Q: What is the target, and where does the binder sit?

A: It is a GAF domain-containing protein from Actinomycetes, possibly just one domain of it. The site combines loops and helices, with an acidic residue beside a largely hydrophobic patch. All structures and binding effects here come from computation rather than measurement.

Q: The target sequence is: MTTHPALRAALLDEELRVALARLGERVVGIERVGSMIRLPMASPDGGRVFLQLDGTGFDAEPFGLSVTEEDGAAAALERWPSGLAHSVHPVLGRPFACIRGCAEYYVHPSHLQEQWDTVRNTLRLAELLDHALRKAGRP

The starting nanobody is: EVQLVESGGGLVQTGGSLRLSCTASGSISNFRFMGWYRQVPGTQYELVAGITAGGKTLYEDSVKGRFTISRDNAKNTLYLQMNSLKPEDTGMYYCAGLRYSPVDASWGQGTQVTVSS

The predicted pose of the binder on its target:
Amino acid sequence: MTTHPALRAALLDEELRVALARLGERVVGIERVGSMIRLPMASPDGGRVFLQLDGTGFDAEPFGLSVTEEDGAAAALERWPSGLAHSVHPVLGRPFACIRGCAEYYVHPSHLQEQWDTVRNTLRLAELLDHALRKAGRP
Amino acid sequence: EVQLVESGGGLVQTGGSLRLSCTASGSISNFRFMGWYRQVPGTQYELVAGITAGGKTLYEDSVKGRFTISRDNAKNTLYLQMNSLKPEDTGMYYCAGLRYSPVDASWGQGTQVTVSS
């Protein structure tokens, strides 16, 4: 339904507004860049990485969730915030976090019969960020 | 929408073999993942075997060495060769595939496999 870029941007900005209101200081530095929502986070090695929520198909499709370097390149597994990712995705071939409501969850062979539509209206940006932050030890 | 139709199920004795086929109504070259799932009534679906677009295979531990998944893109068909069958392999076998969208998995209607002792 939300295929026009301007409509997608408005939808993502509303999701961001709700997330800021609910999570406050836990999401300091969060911003939208195009269809991406990015939150700076600490890497285990003391550097900085970004939790990235890819909203390109939202909300016809779930957000993608990954960790990137500042320039947007995929971050290696050891650069991910501790607790957030533990493995390489068997289909996508890259590090992932297994979080219900995110695209990587539904493309995983173990969850292929689960339907995102059942959680579309409840597992929105704020809920996904809260879950990811808790996994990364930032409750 | 790509439709998937399974065939090749049936009744077989322990130790026997079956070959399942899953024929797609369109190209399977765009599937990033295809797999065979089985269900015993009253249980969740279990991934039996899968294959990625790049040819990487995945197998449930209980079937390793006995089952072989393969795909033939020219025939738009996914196969499961099932050897050394055991009664525990009894179930409804479904073909499933995932193209680009995480919300659009395709599923077949299933083919019954029954392994008698």

Numbering each chain sequentially, without an antibody scheme, what touches what?

A: The binder's CDR1 residues Arg32 and Phe33 meet target Val91. In CDR3, Leu98 rests against target Val107 and Leu112, and Ser101 hydrogen-bonds to target Glu61. Framework Tyr37, Tyr45 and Trp107 cover the target's Pro109, Leu112 and Gln113.

Q: Does the first step, R32K+L98H+A105T, weaken or strengthen predicted binding?

A: It weakens it. His98 and Thr105 keep their predecessors' contacts, but Lys32 lets go of target Val91, and binder Phe33 loses target Leu112. Added polarity against a greasy surface may also hurt. The start remains the working design.

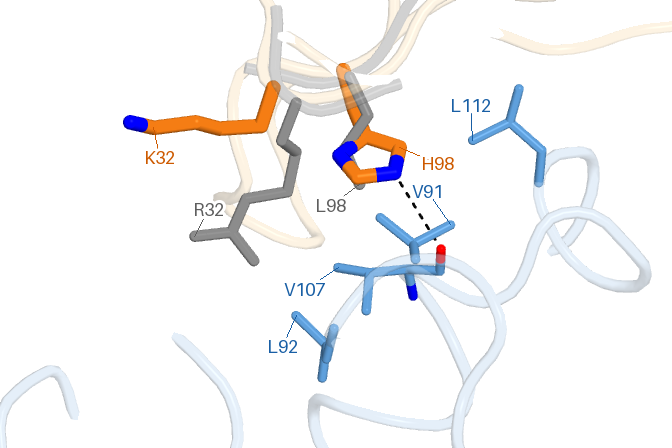
L98H and R32K near target Val91, Val107 and Leu112, with old side chains gray, new ones orange and target residues blue. Dashes in these pictures mark polar contacts in a single prediction; the text counts only contacts that most of the models share.

Q: Is T52S+L58P+L98F a stronger or weaker binder than the working design?

A: Far weaker, as modelled, with no reliable placement on the target. In CDR2, Thr52 originally grazes target Pro90 and Val91, and Leu58 leans on Pro90. Proline could distort that strand, or Phe98 could crowd its site, but their effects cannot be separated.

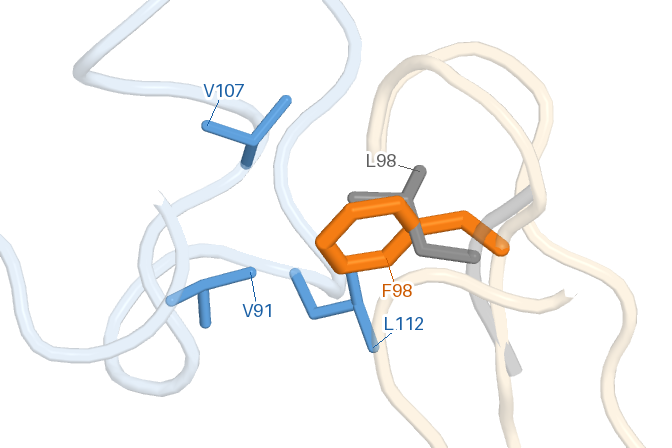
L98F, laid onto the earlier design's pose, near target Val91, Val107 and Leu112.

Q: What would you expect from L98D?

A: Expect much weaker binding. No convincing complex forms, probably because a charge is costly to bury where leucine meets target Val107 and Leu112.

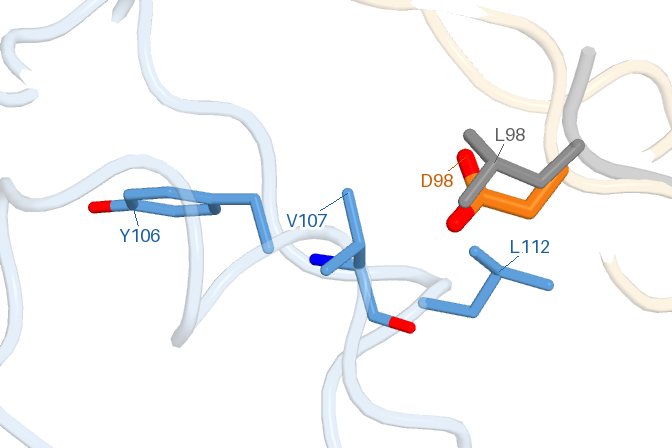
L98D, laid onto the earlier design's pose, near target Tyr106, Val107 and Leu112.

Q: I need at least the working design's binding. Does R32V+L58Y+S101R clear that bar?

A: No, it is predicted to fall far short, with its position uncertain. The replacements disturb residues touching target Val91, Pro90 and Glu61, respectively. Arginine might seem to suit glutamate, but it brings no rescue in this combination.

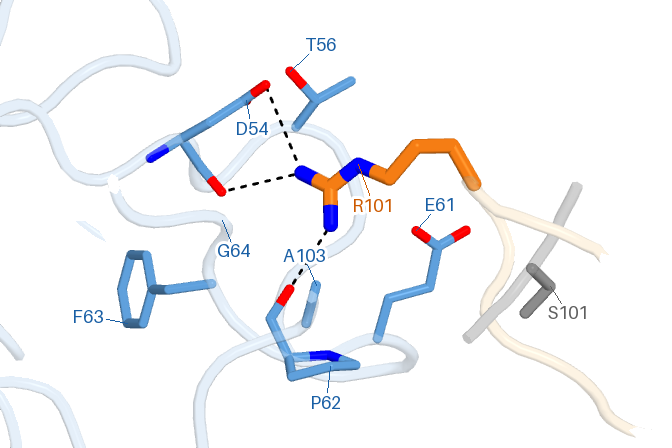
S101R near target Glu61, Pro62 and Ala103.

Q: Does R32L+F33T+T52S weaken binding?

A: Yes, greatly, in the prediction, and no dependable binding arrangement emerges. Threonine probably cannot span target Val91, Pro109 and Leu112 as Phe33 does, though the other replacements, both near Val91, may share the blame.

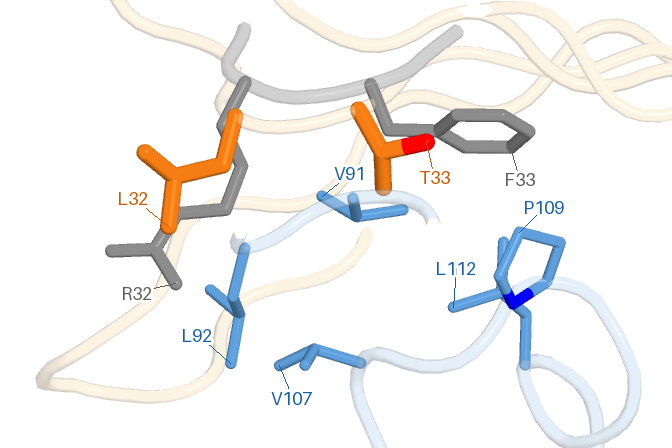
F33T and R32L near target Val91, Pro109 and Leu112.

Q: Does L98M strengthen or weaken modelled binding?

A: It weakens it sharply, leaving no credible docking. Methionine is hydrophobic too, so its longer, flexible, unbranched chain may fit target Val107 and Leu112 poorly.

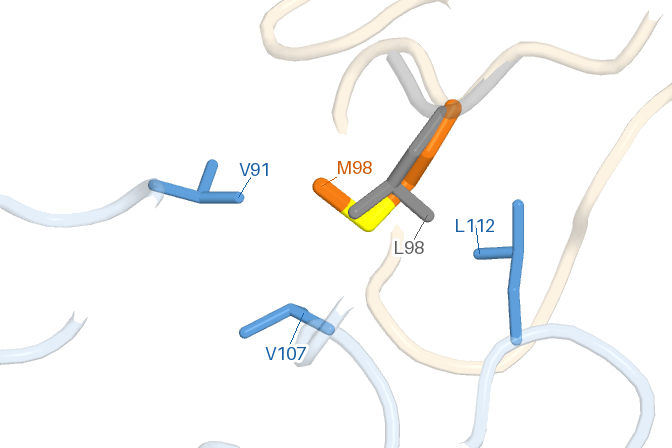
L98M near target Val91, Val107 and Leu112.

Q: Is R32F stronger or weaker than the working design?

A: Much weaker, by prediction, with no trustworthy placement. Although Arg32 touches the target's hydrophobic Val91, a rigid ring may fit that spot less well than a flexible chain with a polar tip.

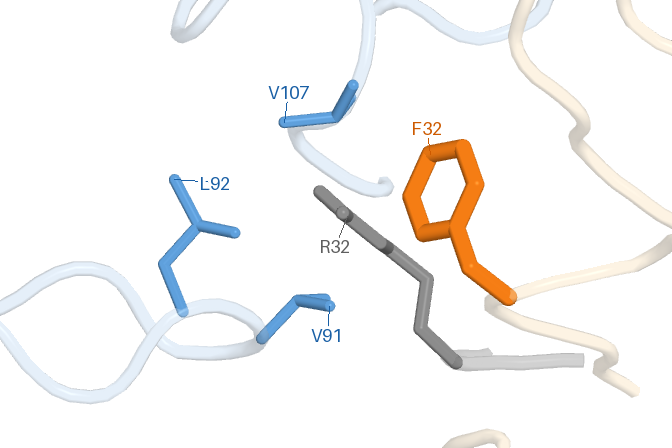
R32F near target Val91, Leu92 and Val107.

Q: What would you expect from L98I?

A: Expect stronger binding; this becomes the working design. Isoleucine touches the same target Val107 and Leu112, so the contacts alone do not explain the gain. Branching nearer the backbone may improve the fit.

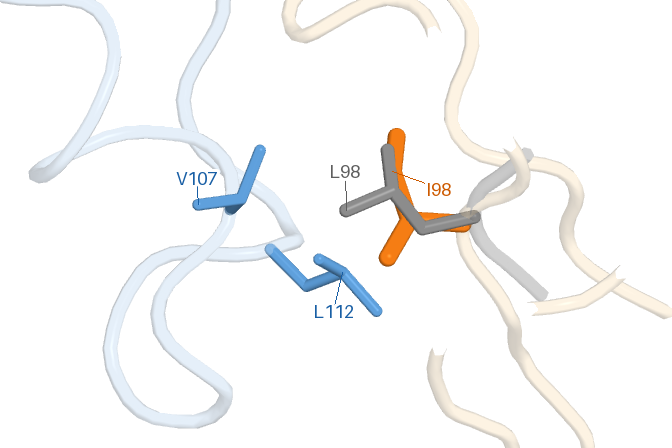
L98I near target Val107 and Leu112.

Q: Does R32N+A96R+I98K at least match the working design?

A: No, its computed binding falls far short, and its placement is unresolved. Ala96 skims target Leu112, and Ile98 covers Val107 and Leu112, so long, charged replacements probably suit neither. Asn32 also shortens the side chain facing target Val91.

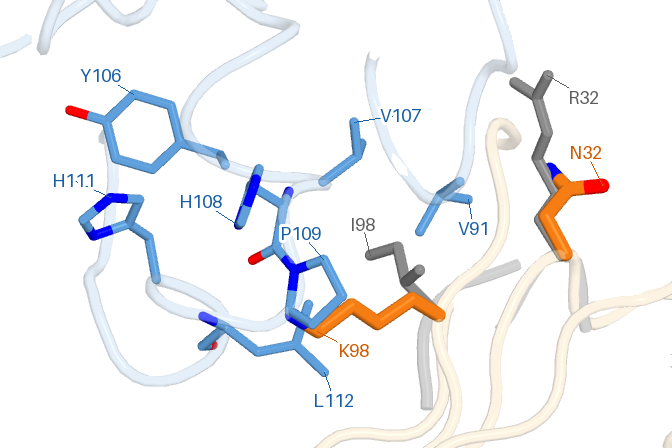
I98K and R32N, laid onto the earlier design's pose, near target Val91, Val107 and Leu112.

Q: Does R32Q+V103T weaken binding?

A: No, it is predicted to strengthen it, and both replacements carry forward. Gln32 preserves the contact with target Val91 without arginine's charge. Thr103 adds a hydroxyl while touching target Trp116, as valine does in the preceding design. With partners unchanged, the source of the gain is unclear.

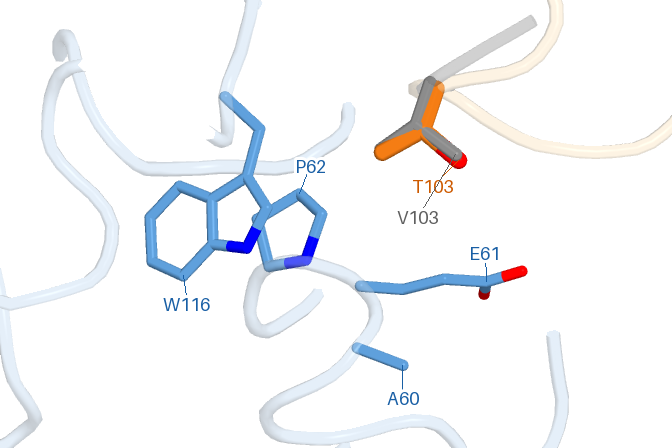
V103T near target Glu61, Pro62 and Trp116.

Q: Does T52V+P102R+T103S weaken or strengthen predicted binding?

A: It strengthens it, giving a new working design. Val52 turns a glancing touch into packing against target Val91. Arg102 trades proline's contacts with target Glu61, Pro62 and Ala103 for a salt bridge to Glu61. Ser103 leaves target Trp116, hydrogen-bonds to Glu61 through backbone and side chain, and meets Pro62 and Tyr106.

Together these apparently outweigh losing binder Ser101's hydrogen bond and bringing binder Asp104 near the like-charged Glu61.

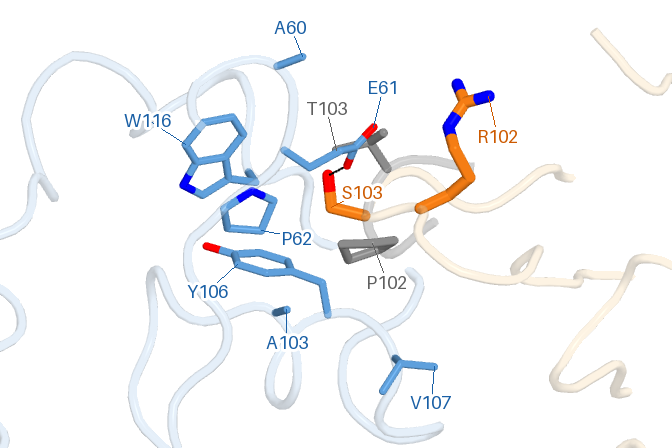
T103S and P102R near target Glu61, Pro62, Tyr106 and Trp116.

Q: Is K56L+A105T a stronger or weaker binder?

A: Far weaker, as computed. In CDR2, Leu56 loses lysine's faint touch on target Pro90, while Thr105 only brushes target Leu112, which alanine sits against. Binder Tyr37 and Arg102 gain some packing, but Ser103 loses its hydrogen bonds to target Glu61 and its Pro62 contact. The bulkier threonine may displace CDR3, though this step does not isolate it.

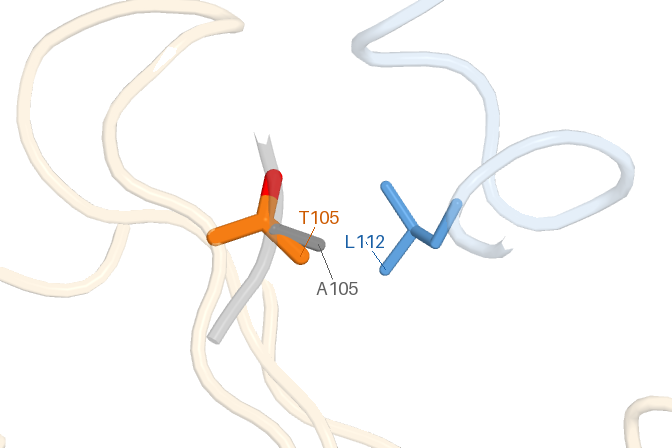
A105T near target Leu112.

Q: What would you expect from R102K+S103V?

A: Expect weaker binding. Despite its positive charge, Lys102 forms no salt bridge to target Glu61 and merely grazes Val107. Val103 touches target Pro62 and Ala103 but loses serine's hydrogen bonds. Binder Asp104 just exchanges one acidic target neighbour, Glu61, for another, Asp117.

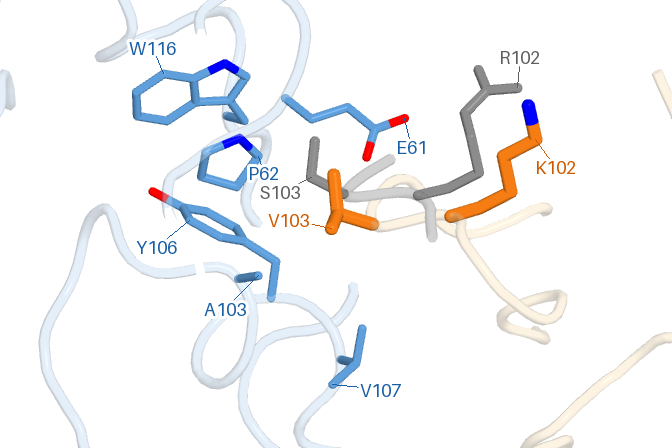
S103V and R102K near target Glu61, Pro62, Ala103 and Val107.

Q: Does I98L+R102S hold the working design's level?

A: No, it falls far below in the prediction. Leu98 keeps target Val107 but loses Leu112, and short, neutral Ser102 gives up the Glu61 salt bridge. Binder Ser103 also loses target Tyr106, and binder Trp107 its hydrogen bond to the Leu112 backbone, suggesting a wider loosening.

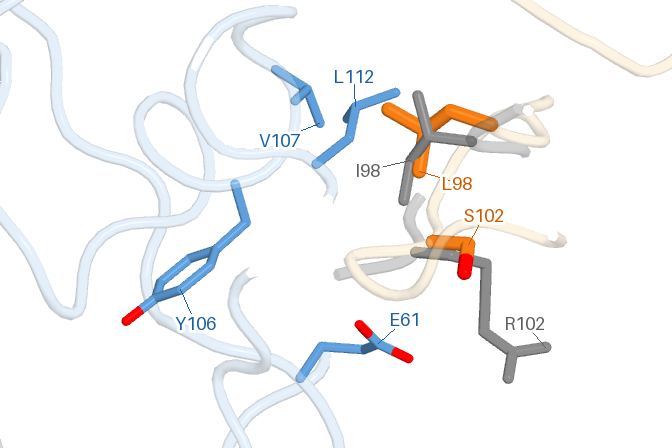
I98L and R102S near target Glu61, Val107 and Leu112.

Q: Does I98V+R102Y+S103K weaken binding?

A: Yes, modelled binding drops. Val98 retains target Val107 and Leu112, but Tyr102 swaps the salt bridge for packing against target Ala103 and Val107. Lys103 finds no lasting partner, and Gln32 loses target Val91. Binder Asp104 gains contacts with target Gln115 and the Trp116 backbone, beside acidic Asp117, which apparently cannot make up for the lost bonds to Glu61.

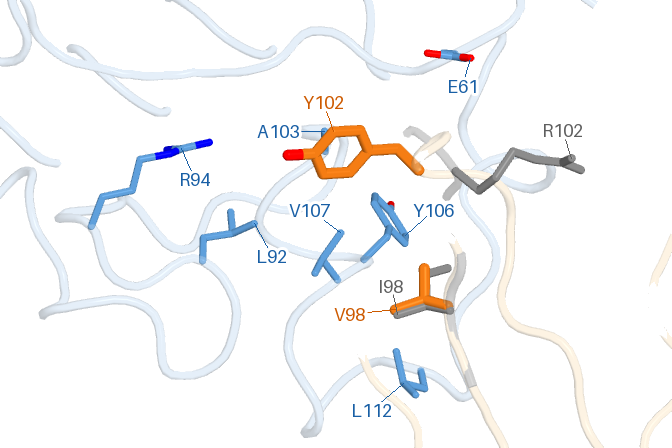
R102Y and I98V near target Glu61, Ala103, Val107 and Leu112.

Q: Which design comes out best overall?

A: The one carrying R32Q+T52V+L98I+P102R+V103S. It is predicted to bind far better than the start, with a confidently modelled interface.

Its sequence is: EVQLVESGGGLVQTGGSLRLSCTASGSISNFQFMGWYRQVPGTQYELVAGIVAGGKTLYEDSVKGRFTISRDNAKNTLYLQMNSLKPEDTGMYYCAGIRYSRSDASWGQGTQVTVSS

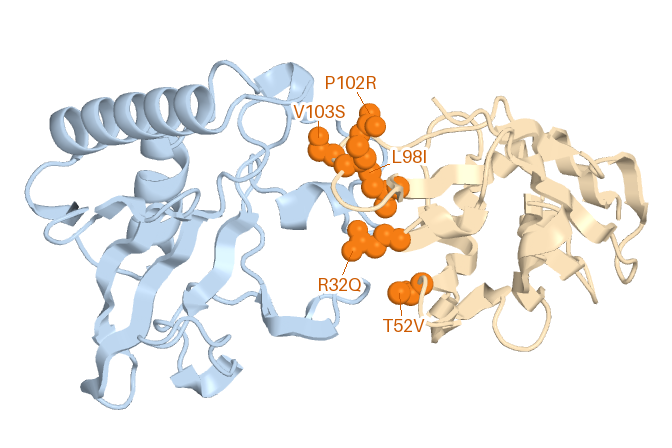
The whole final complex, with the target pale blue, the binder pale orange and side chains that differ from the start as orange spheres.

Q: What does this target want from a binder?

A: The predictions favor compact hydrophobic packing beside a polar grip on target Glu61. At binder position 98, facing target Val107 and Leu112, isoleucine does best, while aspartate and methionine each fare badly alone. Around target Val91, the favored set is Gln32, Phe33 and Val52, and phenylalanine at 32 is one to avoid.

For target Glu61, the predictions favor Arg102 for the salt bridge and small, hydrogen-bonding Ser103, although these arrive together with Val52 and their separate contributions are unknown. Every later variant replacing Arg102 ranks lower, even with lysine.

The best design also keeps small Ala105 against target Leu112, and the framework aromatics Tyr37, Tyr45 and Trp107, which are never varied. Avoid charge in the hydrophobic patch, and replacements that pull CDR3 away from Glu61.